Side-chain variation in a minibinder against mycothiol acetyltransferase

The target is a bacterial mycothiol acetyltransferase.

Target sequence: MRIRLAGPADHVAVGDVTAAAYAPFLLGPDDPYVARLRDAATRAREAELWVASPDDSDEVLGSVTDCPPGSPWREVAEDDEGEFRMLSVAPGTQGQGVGRALVDHVLQRWRVRGASVVVLSSLREMSTAHRLYGRLGFERLPERDWQPVPDVHLICFRRNL

Starting minibinder: GMTEREIKKLLRAIFVYFEDVLPENGIKQGEFYKELQKQTDDYMKENGLKNITEREYIKLFVEQFNILLEEIKRKQ

Modelled complex:
């Protein structure tokens, strides 16, 4: 399995994988957030869009958006912290370590950048993702939990590097 | 009035607006969220609004959102 930057040819597949991973937590196909999840091209331009692929193909097994300093995609990180968003794993590839490989890659990039902490916020309802973050050494950071609007609850996690 | 689903879709449209537009105007999303929450809570205190329903709170939140949005537009 290879972790690589998304190119333009990956954008549709990343959008499909991301929307599919989040679908159980959305209001349906007409949820206004669906378009934002599908827009891999903007994320690739404004942040670092990483893709997991098999060693022998460019199939998108999963993706994550790493949010470097200055990126408009940063939500909860302080200036000296790392942040990533929209971790997604294709249906049928769960249990193959795709999510862990993507997160480990992002954590190593932040170590190289000299950060001591990586943070993220997650929908409160995404309990499978929360368990993955716990297994990967993330801890709850409840003091940064927030509600961008009344019916959306985001809970935060932190990992020391 | 609006159904619960329609109210939730409106809130999600506002959430998308926060993520798409506020950074382009130099506004950090977390700061705007805190200001909007404080403004809504202050309005409730000033008007003696207690034990209001979630639907009533959402209406106030949307009203406060529009006020802050108009202020941002006047400054830039």
């Amino acid at each position: 399995m290879r972790i690589r930057l998304a190119g333009p040819a990956d954008h549709v597949a990343v959008g499909d994988v991301t929307a599919a991973a989040y679908a159980p937590f959305l209001l349906g196909p007409d949820d206004p957030y669906v378009a934002r999840l599908r827009d891999a091209a903007t994320r690739a331009r404004e942040a670092e869009l990483w893709v997991a692929s098999p060693d022998d193909s460019d199939e998108v097994l999963g993706s994550v958006t790493d949010c470097p300093p200055g990126s408009p995609w940063r939500e909860v990180a302080e200036d000296d912290e790392g942040e990533f968003r929209m971790l997604s794993v294709a249906p049928g590839t769960q249990g193959q370590g795709v999510g862990r490989a993507l997160v480990d890659h992002v954590l190593q990039r932040w170590r190289v950048r000299g950060a001591s902490v990586v943070v993220l916020s997650s929908l409160r309802e995404m309990s499978t993702a929360h368990r993955l973050y716990g297994r990967l050494g993330f801890e709850r950071l409840p003091e940064r939990d927030w509600q961008p609007v009344p019916d959306v609850h985001l809970i935060c996690f932190r990992r020391n590097l | 009035g609006m159904t619960e689903r329609e109210i939730k879709k409106l809130l999600r449209a506002i959430f998308v607006y926060f993520e798409d537009v506020l950074p382009e105007n130099g506004i950090k999303q977390g700061e705007f969220y805190k200001e909007l929450q404080k403004q809504t809570d202050d309005y409730m205190k000033e008007n003696g609004l207690k034990n209001i329903t979630e639907r009533e709170y959402i209406k106030l939140f949307v009203e406060q959102f529009n006020i802050l949005l108009e202020e941002i537009k006047r400054k830039q």

Every structure and every effect on binding described here is a computed prediction, not a measurement.

1. For the Arg12→Leu variant, the predicted binding affinity declines. In the starting binder, Arg12 on helix 1 lies against target Leu27, Pro32 and Val152 and forms salt bridges with target Asp31 and Asp151. Leucine offers a nonpolar surface but no charge, which may be why the variant cannot be placed reliably on the target. The starting design remains the current lead.

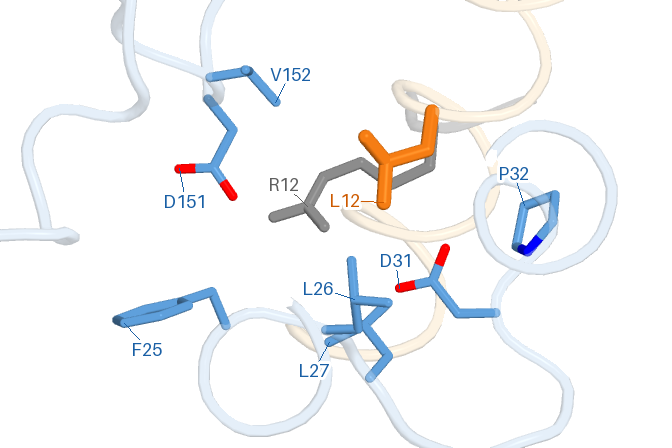
Arg12→Leu beside target Leu27, Asp31, Pro32, Asp151 and Val152, with the old side chain in gray, the new one in orange and target residues in blue. Each close-up shows one of several predicted models, with close polar atoms joined by dashes; only those that persist from model to model count as bonds in the text.

2. The Phe15→Ile variant's modelled grip on the target is tighter than before. Phenylalanine at this helix 1 position rests on target Tyr33, Pro148 and Val149. Isoleucine keeps those partners and adds Val152, suggesting that a compact, branched side chain fits this nonpolar patch better than a flat ring. Elsewhere, binder Gln37 gains a hydrogen bond to the backbone of target Gln147, while binder Gln29 leaves target Trp146. This design becomes the current lead.

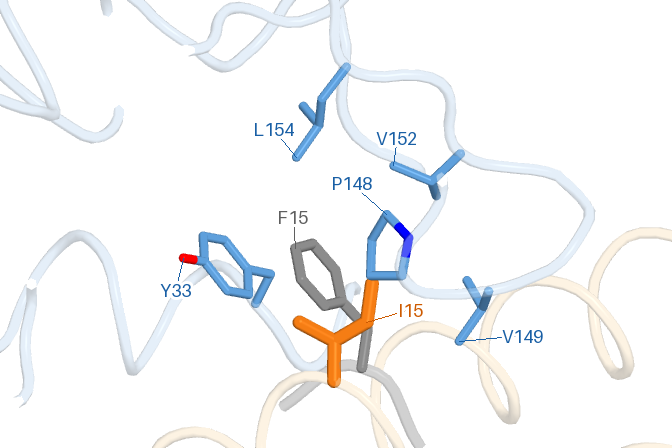
Phe15→Ile among target Tyr33, Pro148, Val149, Val152 and Leu154.

3. Against the target, Glu19→Pro with Glu54→Asn makes for a far worse predicted binder, with no dependable bound arrangement. In the current lead, Glu19 on helix 1 hydrogen-bonds to target Tyr33 and pairs with target Arg36 and Arg85, whereas Glu54 on helix 3 only grazes target Pro150 and Asp151. Proline removes the charge and tends to disrupt helices, so it is the likelier cause, although the mutations are not tested separately. Neither is kept.

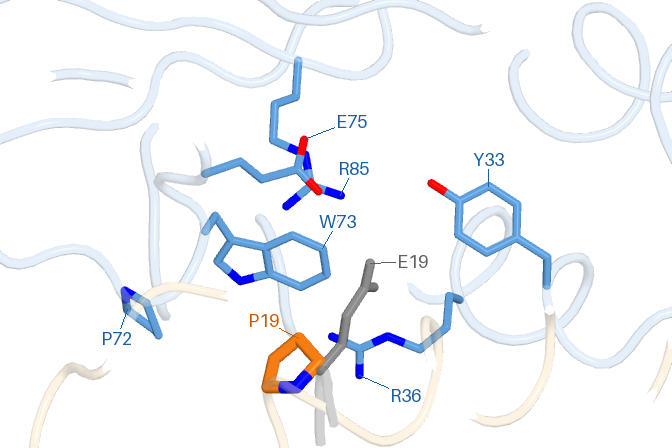
Glu19→Pro with target Tyr33, Arg36, Glu75 and Arg85.

4. Variant Arg12→Ile has a much lower computed affinity than the current lead and is set aside. As with leucine, its position on the target is uncertain. Neither aliphatic residue can replace arginine's salt bridges to target Asp31 and Asp151, which points to a need for length and positive charge here.

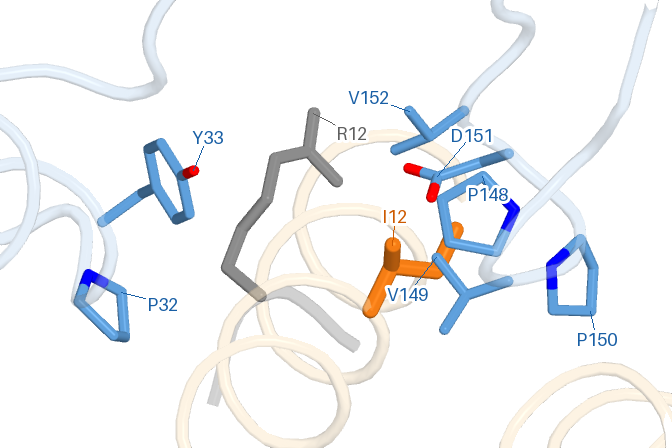
Arg12→Ile, laid onto the earlier design's pose, with target Pro32, Tyr33, Asp151 and Val152.

5. For the Gln37→Tyr variant, the predicted affinity improves greatly. Glutamine on binder helix 2 offers only a hydrogen bond to the backbone of target Gln147. Tyrosine preserves it, bonds also to the backbone of Val149, and lies against Gln147, Val149 and Pro150. It seems to suit this target loop because the ring covers nonpolar surface while the hydroxyl can engage exposed main chain. The design, carrying Ile15 and Tyr37, becomes the current lead.

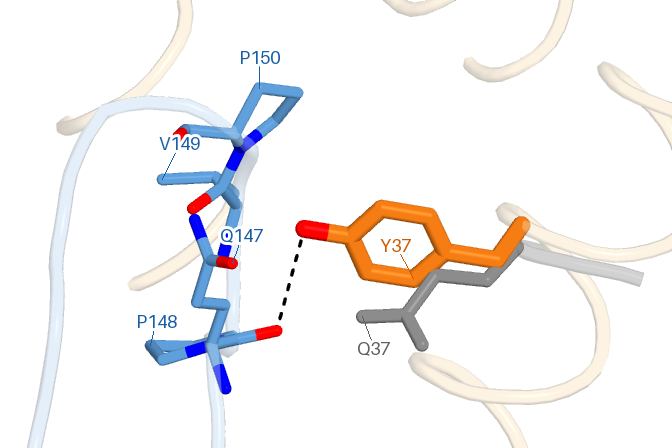
Gln37→Tyr beside target Gln147, Pro148, Val149 and Pro150.

6. With Glu19→Gln and Tyr33→Leu, the binder's modelled grip is far looser than before. Gln19 hydrogen-bonds to target Tyr33, Arg36 and Glu75, but a neutral amide cannot sustain the salt bridges to Arg36 and Arg85. On binder helix 2, Leu33 touches target Trp146 and Pro148 just as tyrosine does. The lost charge is thus a plausible explanation, though the paired mutations leave it unproven. The current lead stands.

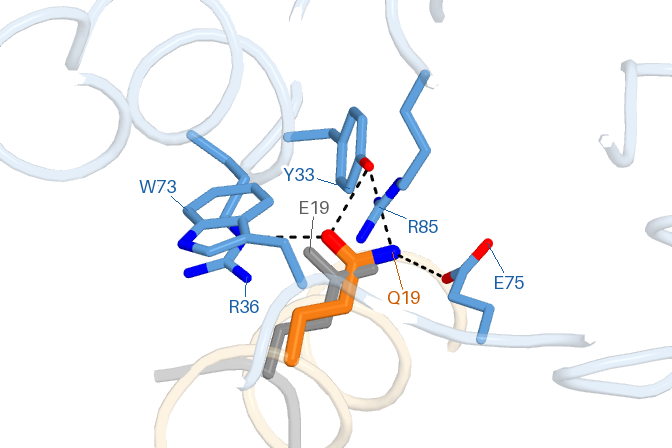
Glu19→Gln among target Tyr33, Arg36, Trp73, Glu75 and Arg85.

7. Ala13→Met together with Tyr33→Glu is predicted to make a much worse binder. In the current lead, Ala13 on helix 1 sits against target Pro32, and binder Tyr33 against target Trp146 and Pro148. Methionine may crowd the first site, or glutamate may be ill suited to the nonpolar second. The variant has no trustworthy docked structure to distinguish these possibilities, and both mutations are dropped.

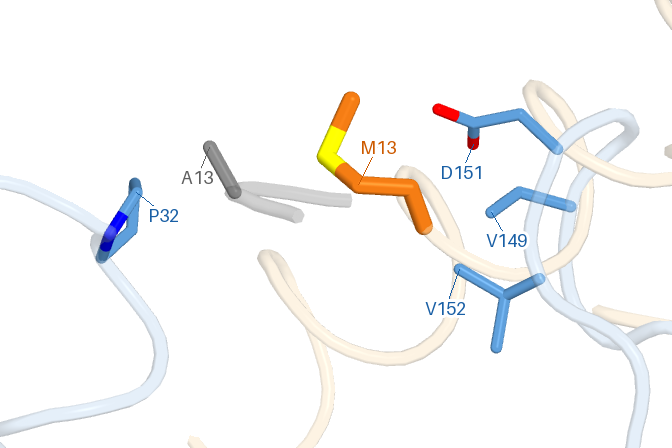
Ala13→Met, laid onto the earlier design's pose, with target Pro32, Val149, Asp151 and Val152.

8. Variant Ile14→Trp has a far lower expected affinity than the current lead. Ile14 on binder helix 1 touches target Val149, whereas tryptophan finds no lasting partner on the target. Binder Leu11, Val16 and Tyr37 also lose their packing against target Asp151, Pro32 and Val149, respectively. The bulky indole probably disturbs how the surrounding surface is seated, and isoleucine stays.

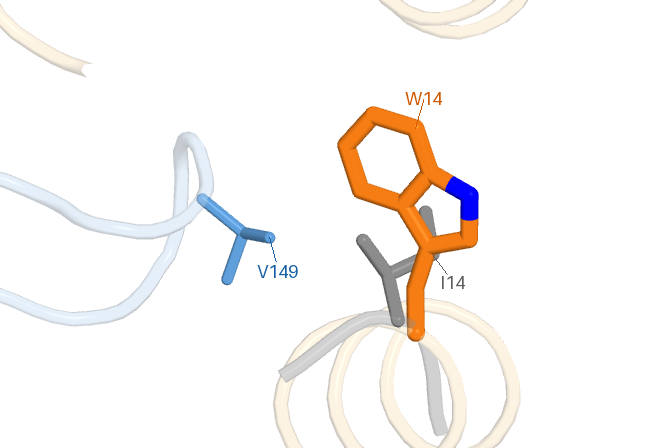
Ile14→Trp near target Val149.

9. For the Lys9→Leu variant, the predicted affinity holds steady. Lys9 on binder helix 1 lies along target Leu27, Asp30 and Pro32 and forms a salt bridge with Asp30. Leucine retains contact with Leu27 and Asp30 only. The ion pair apparently contributes little on balance, as is common where water competes for the charges. The current lead is unchanged.

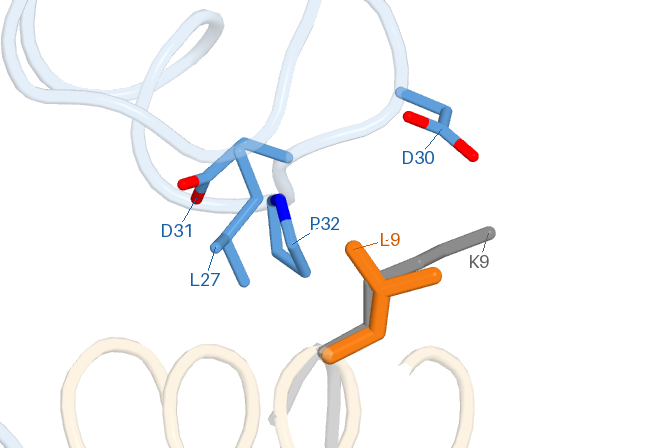
Lys9→Leu beside target Leu27, Asp30, Asp31 and Pro32.

10. The Ile15→Met variant's computed grip is looser than before. Methionine reaches the same target residues as isoleucine (Tyr33, Pro148, Val149 and Val152), so the contacts explain little, apart from binder Val16 parting from target Arg36. A flexible chain may fill the patch less snugly or cost more to immobilize. Ile15 is retained.

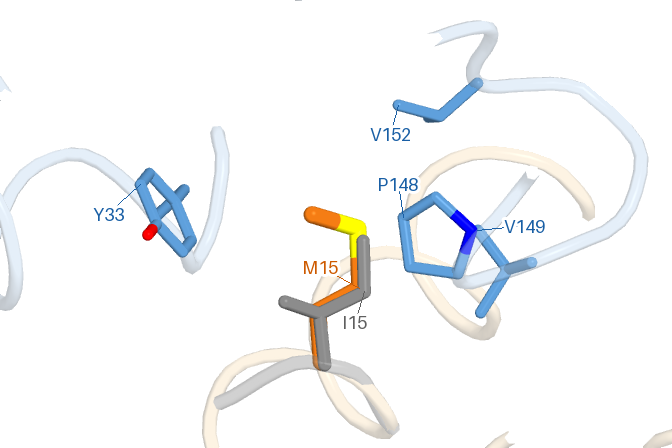
Ile15→Met among target Tyr33, Pro148, Val149 and Val152.

11. Against the target, Lys9→His with Asp20→Glu makes for an essentially unchanged binder in the prediction. His9 touches target Asp30 and Pro32 without lysine's salt bridge. Further along helix 1, Glu20 still leans on target Arg36 but lacks the ion pair that aspartate makes there. Neither bridge appears essential, unless the mutations offset each other. They are not carried forward.

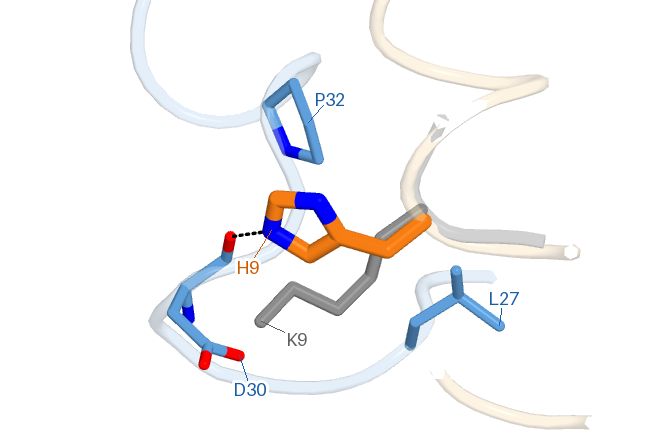
Lys9→His with target Leu27, Asp30 and Pro32.

12. Variant Tyr37→His has a lower predicted affinity than the current lead. Histidine keeps the hydrogen bond to the backbone of target Gln147, but loses the bond to Val149 and the packing along the loop. Its smaller ring probably falls short of the surface that tyrosine covers, leaving contacts like those of the original glutamine. Tyrosine stays.

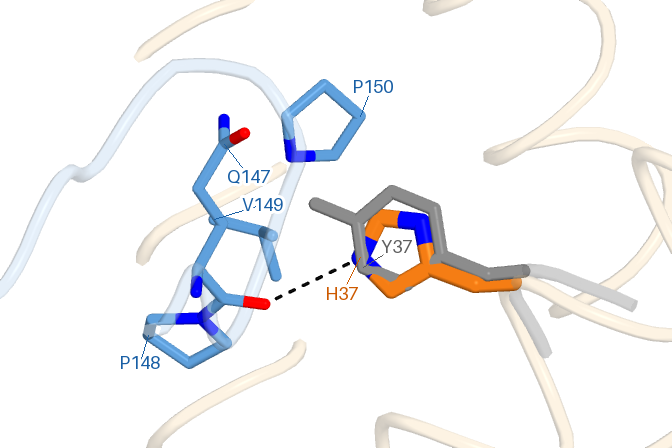
Tyr37→His beside target Gln147, Pro148, Val149 and Pro150.

13. For the variant combining Lys9→Met and Tyr37→Ile, the modelled affinity declines sharply. Met9 spreads over target Leu27, Asp30, Asp31 and Pro32, but Ile37 scarcely reaches target Gln147, and binder Ile58 and Phe61 come away from target Pro150. New hydrogen bonds from binder Gly30 and Lys34 to the backbone of target Glu75 and Glu143 evidently do not compensate. Given the tolerance of position 9 so far, losing tyrosine is the more probable cause, though this design does not isolate it. The current lead stands.

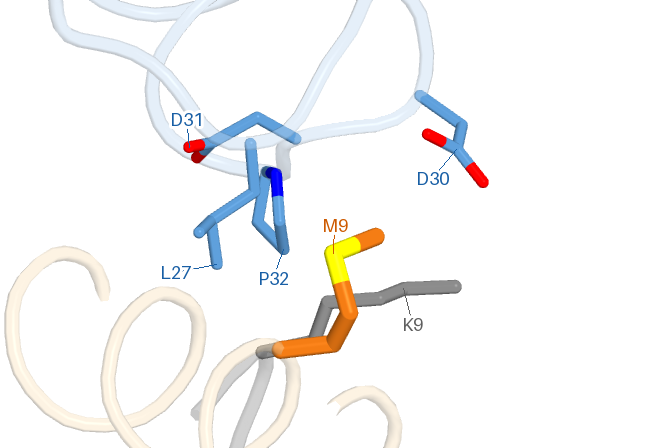
Lys9→Met beside target Leu27, Asp30, Asp31 and Pro32.

14. The Tyr37→Met variant's predicted grip is much looser than that of the current lead. Methionine merely brushes target Gln147 and makes none of tyrosine's hydrogen bonds to the loop backbone. Histidine, which still bonds to Gln147, costs less, so the site appears to reward a hydrogen-bonding group as well as a broad surface. The mutation is discarded.

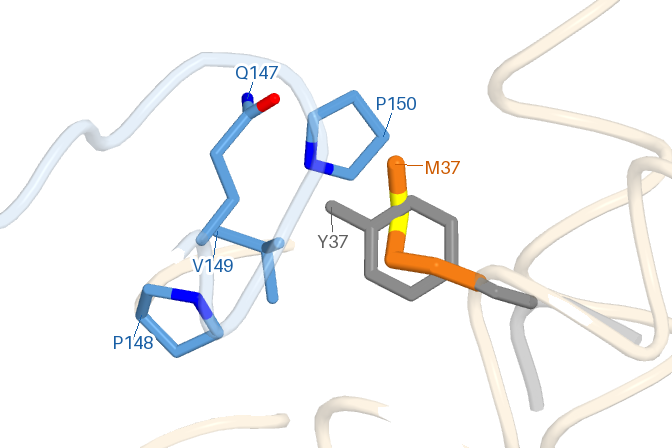
Tyr37→Met with target Gln147, Pro148, Val149 and Pro150.

15. Against the target, Lys9→Leu with Tyr33→Ile makes for a better predicted binder. Leu9 again touches target Leu27 and Asp30, while Ile33 on helix 2 keeps target Pro148 and gives up Trp146. Since Lys9→Leu alone is neutral in the same background, the gain appears to come from Ile33, by itself or in concert with Leu9. The contacts do not show why a smaller side chain helps. Both mutations enter the current lead.

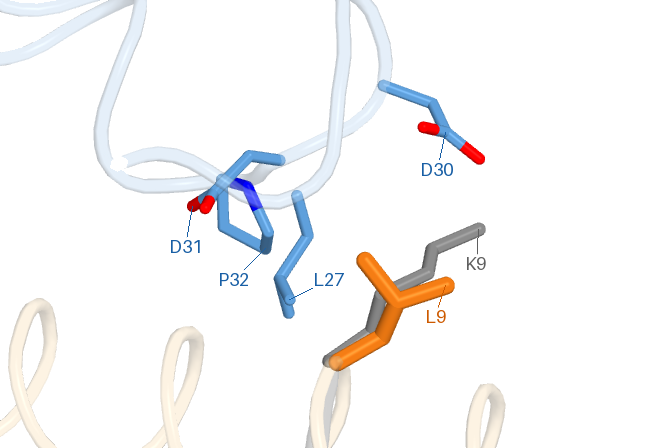
Lys9→Leu in the paired variant, with target Leu27, Asp30, Asp31 and Pro32.

16. Variant Glu19→Trp has a far lower computed affinity than the current lead, and no convincing complex emerges. A large neutral ring replaces the carboxylate that hydrogen-bonds to target Tyr33 and pairs with target Arg36 and Arg85. Bulk may add to the penalty, but loss of the negative charge is what this design shares with those containing Pro19 and Gln19. Glutamate is kept.

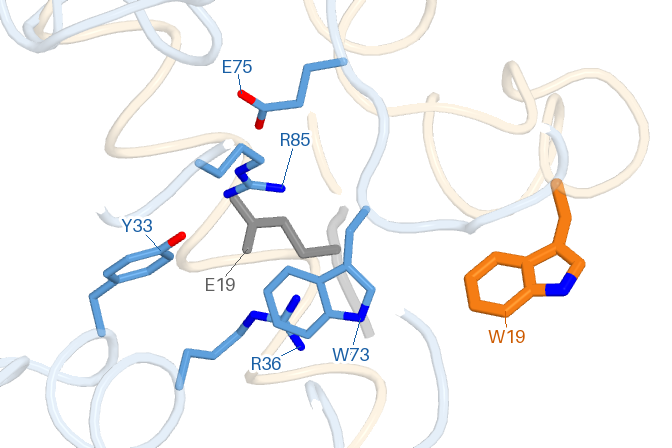
Glu19→Trp, laid onto the earlier design's pose, with target Tyr33, Arg36, Trp73, Glu75 and Arg85.

17. For the Pro23→Lys variant, the predicted affinity stays about level. Pro23 on binder helix 1 rests on target Pro72. Lysine keeps that contact, adds target Trp73 and forms a salt bridge with target Glu46, while binder Lys28 engages target Arg74, Ala77 and Asp79. However, binder Glu19 loses its packing on target Tyr33 and Arg36, as does binder Asp20 on Arg36. Gains at the edge may be cancelled by these losses, and the current lead is retained.

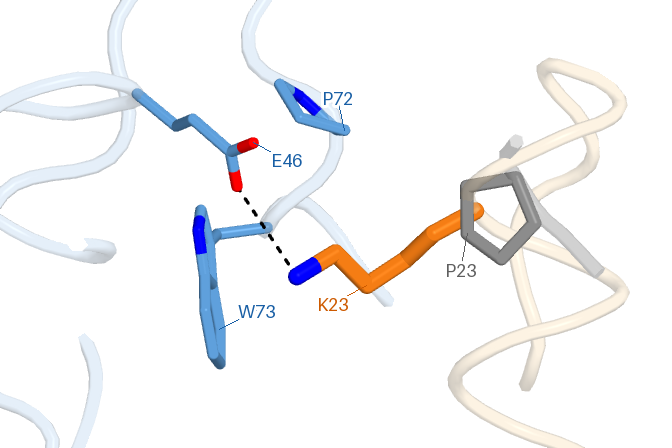
Pro23→Lys beside target Glu46, Pro72 and Trp73.

The best of the series is design 15, which carries Lys9→Leu, Phe15→Ile, Tyr33→Ile and Gln37→Tyr. It is predicted to bind far better than the starting design, and its interface is modelled with confidence.

Final sequence: GMTEREIKLLLRAIIVYFEDVLPENGIKQGEFIKELYKQTDDYMKENGLKNITEREYIKLFVEQFNILLEEIKRKQ

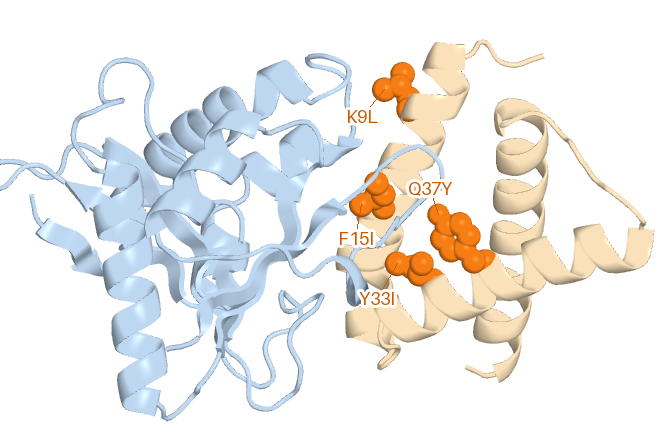
The whole final complex, with the target in pale blue, the binder in pale orange and the side chains that differ from the start as orange spheres.

The predictions favor a binder whose first helix presents a nonpolar center flanked by charged anchors. Binder position 12 calls for arginine, which in the final design pairs with target Asp151 and lies against Asp31. Position 19 calls for glutamate, facing target Tyr33, Arg36 and Arg85. Between them, isoleucine at 15 suits the patch formed by target Tyr33, Pro148, Val149 and Val152 better than phenylalanine or methionine does, and isoleucine at 14 is strongly preferred to tryptophan.

On binder helix 2, the largest predicted gain comes from tyrosine at 37, which both covers the target loop from Gln147 to Pro150 and hydrogen-bonds to its backbone. Isoleucine is favored at binder position 33, at least alongside Leu9. From helix 3, binder Tyr57, Ile58 and Phe61 meet the same loop at target Pro150, although their preferences are untested.

Binder positions 9, 20 and 23 appear tolerant of the substitutions tried, and making or breaking a salt bridge there need not change the predicted affinity. The changes to avoid are removing the charge at 12 or 19, placing a bulky ring at 14, and replacing Tyr37 with a side chain that cannot both pack against the target loop and bond to its main chain.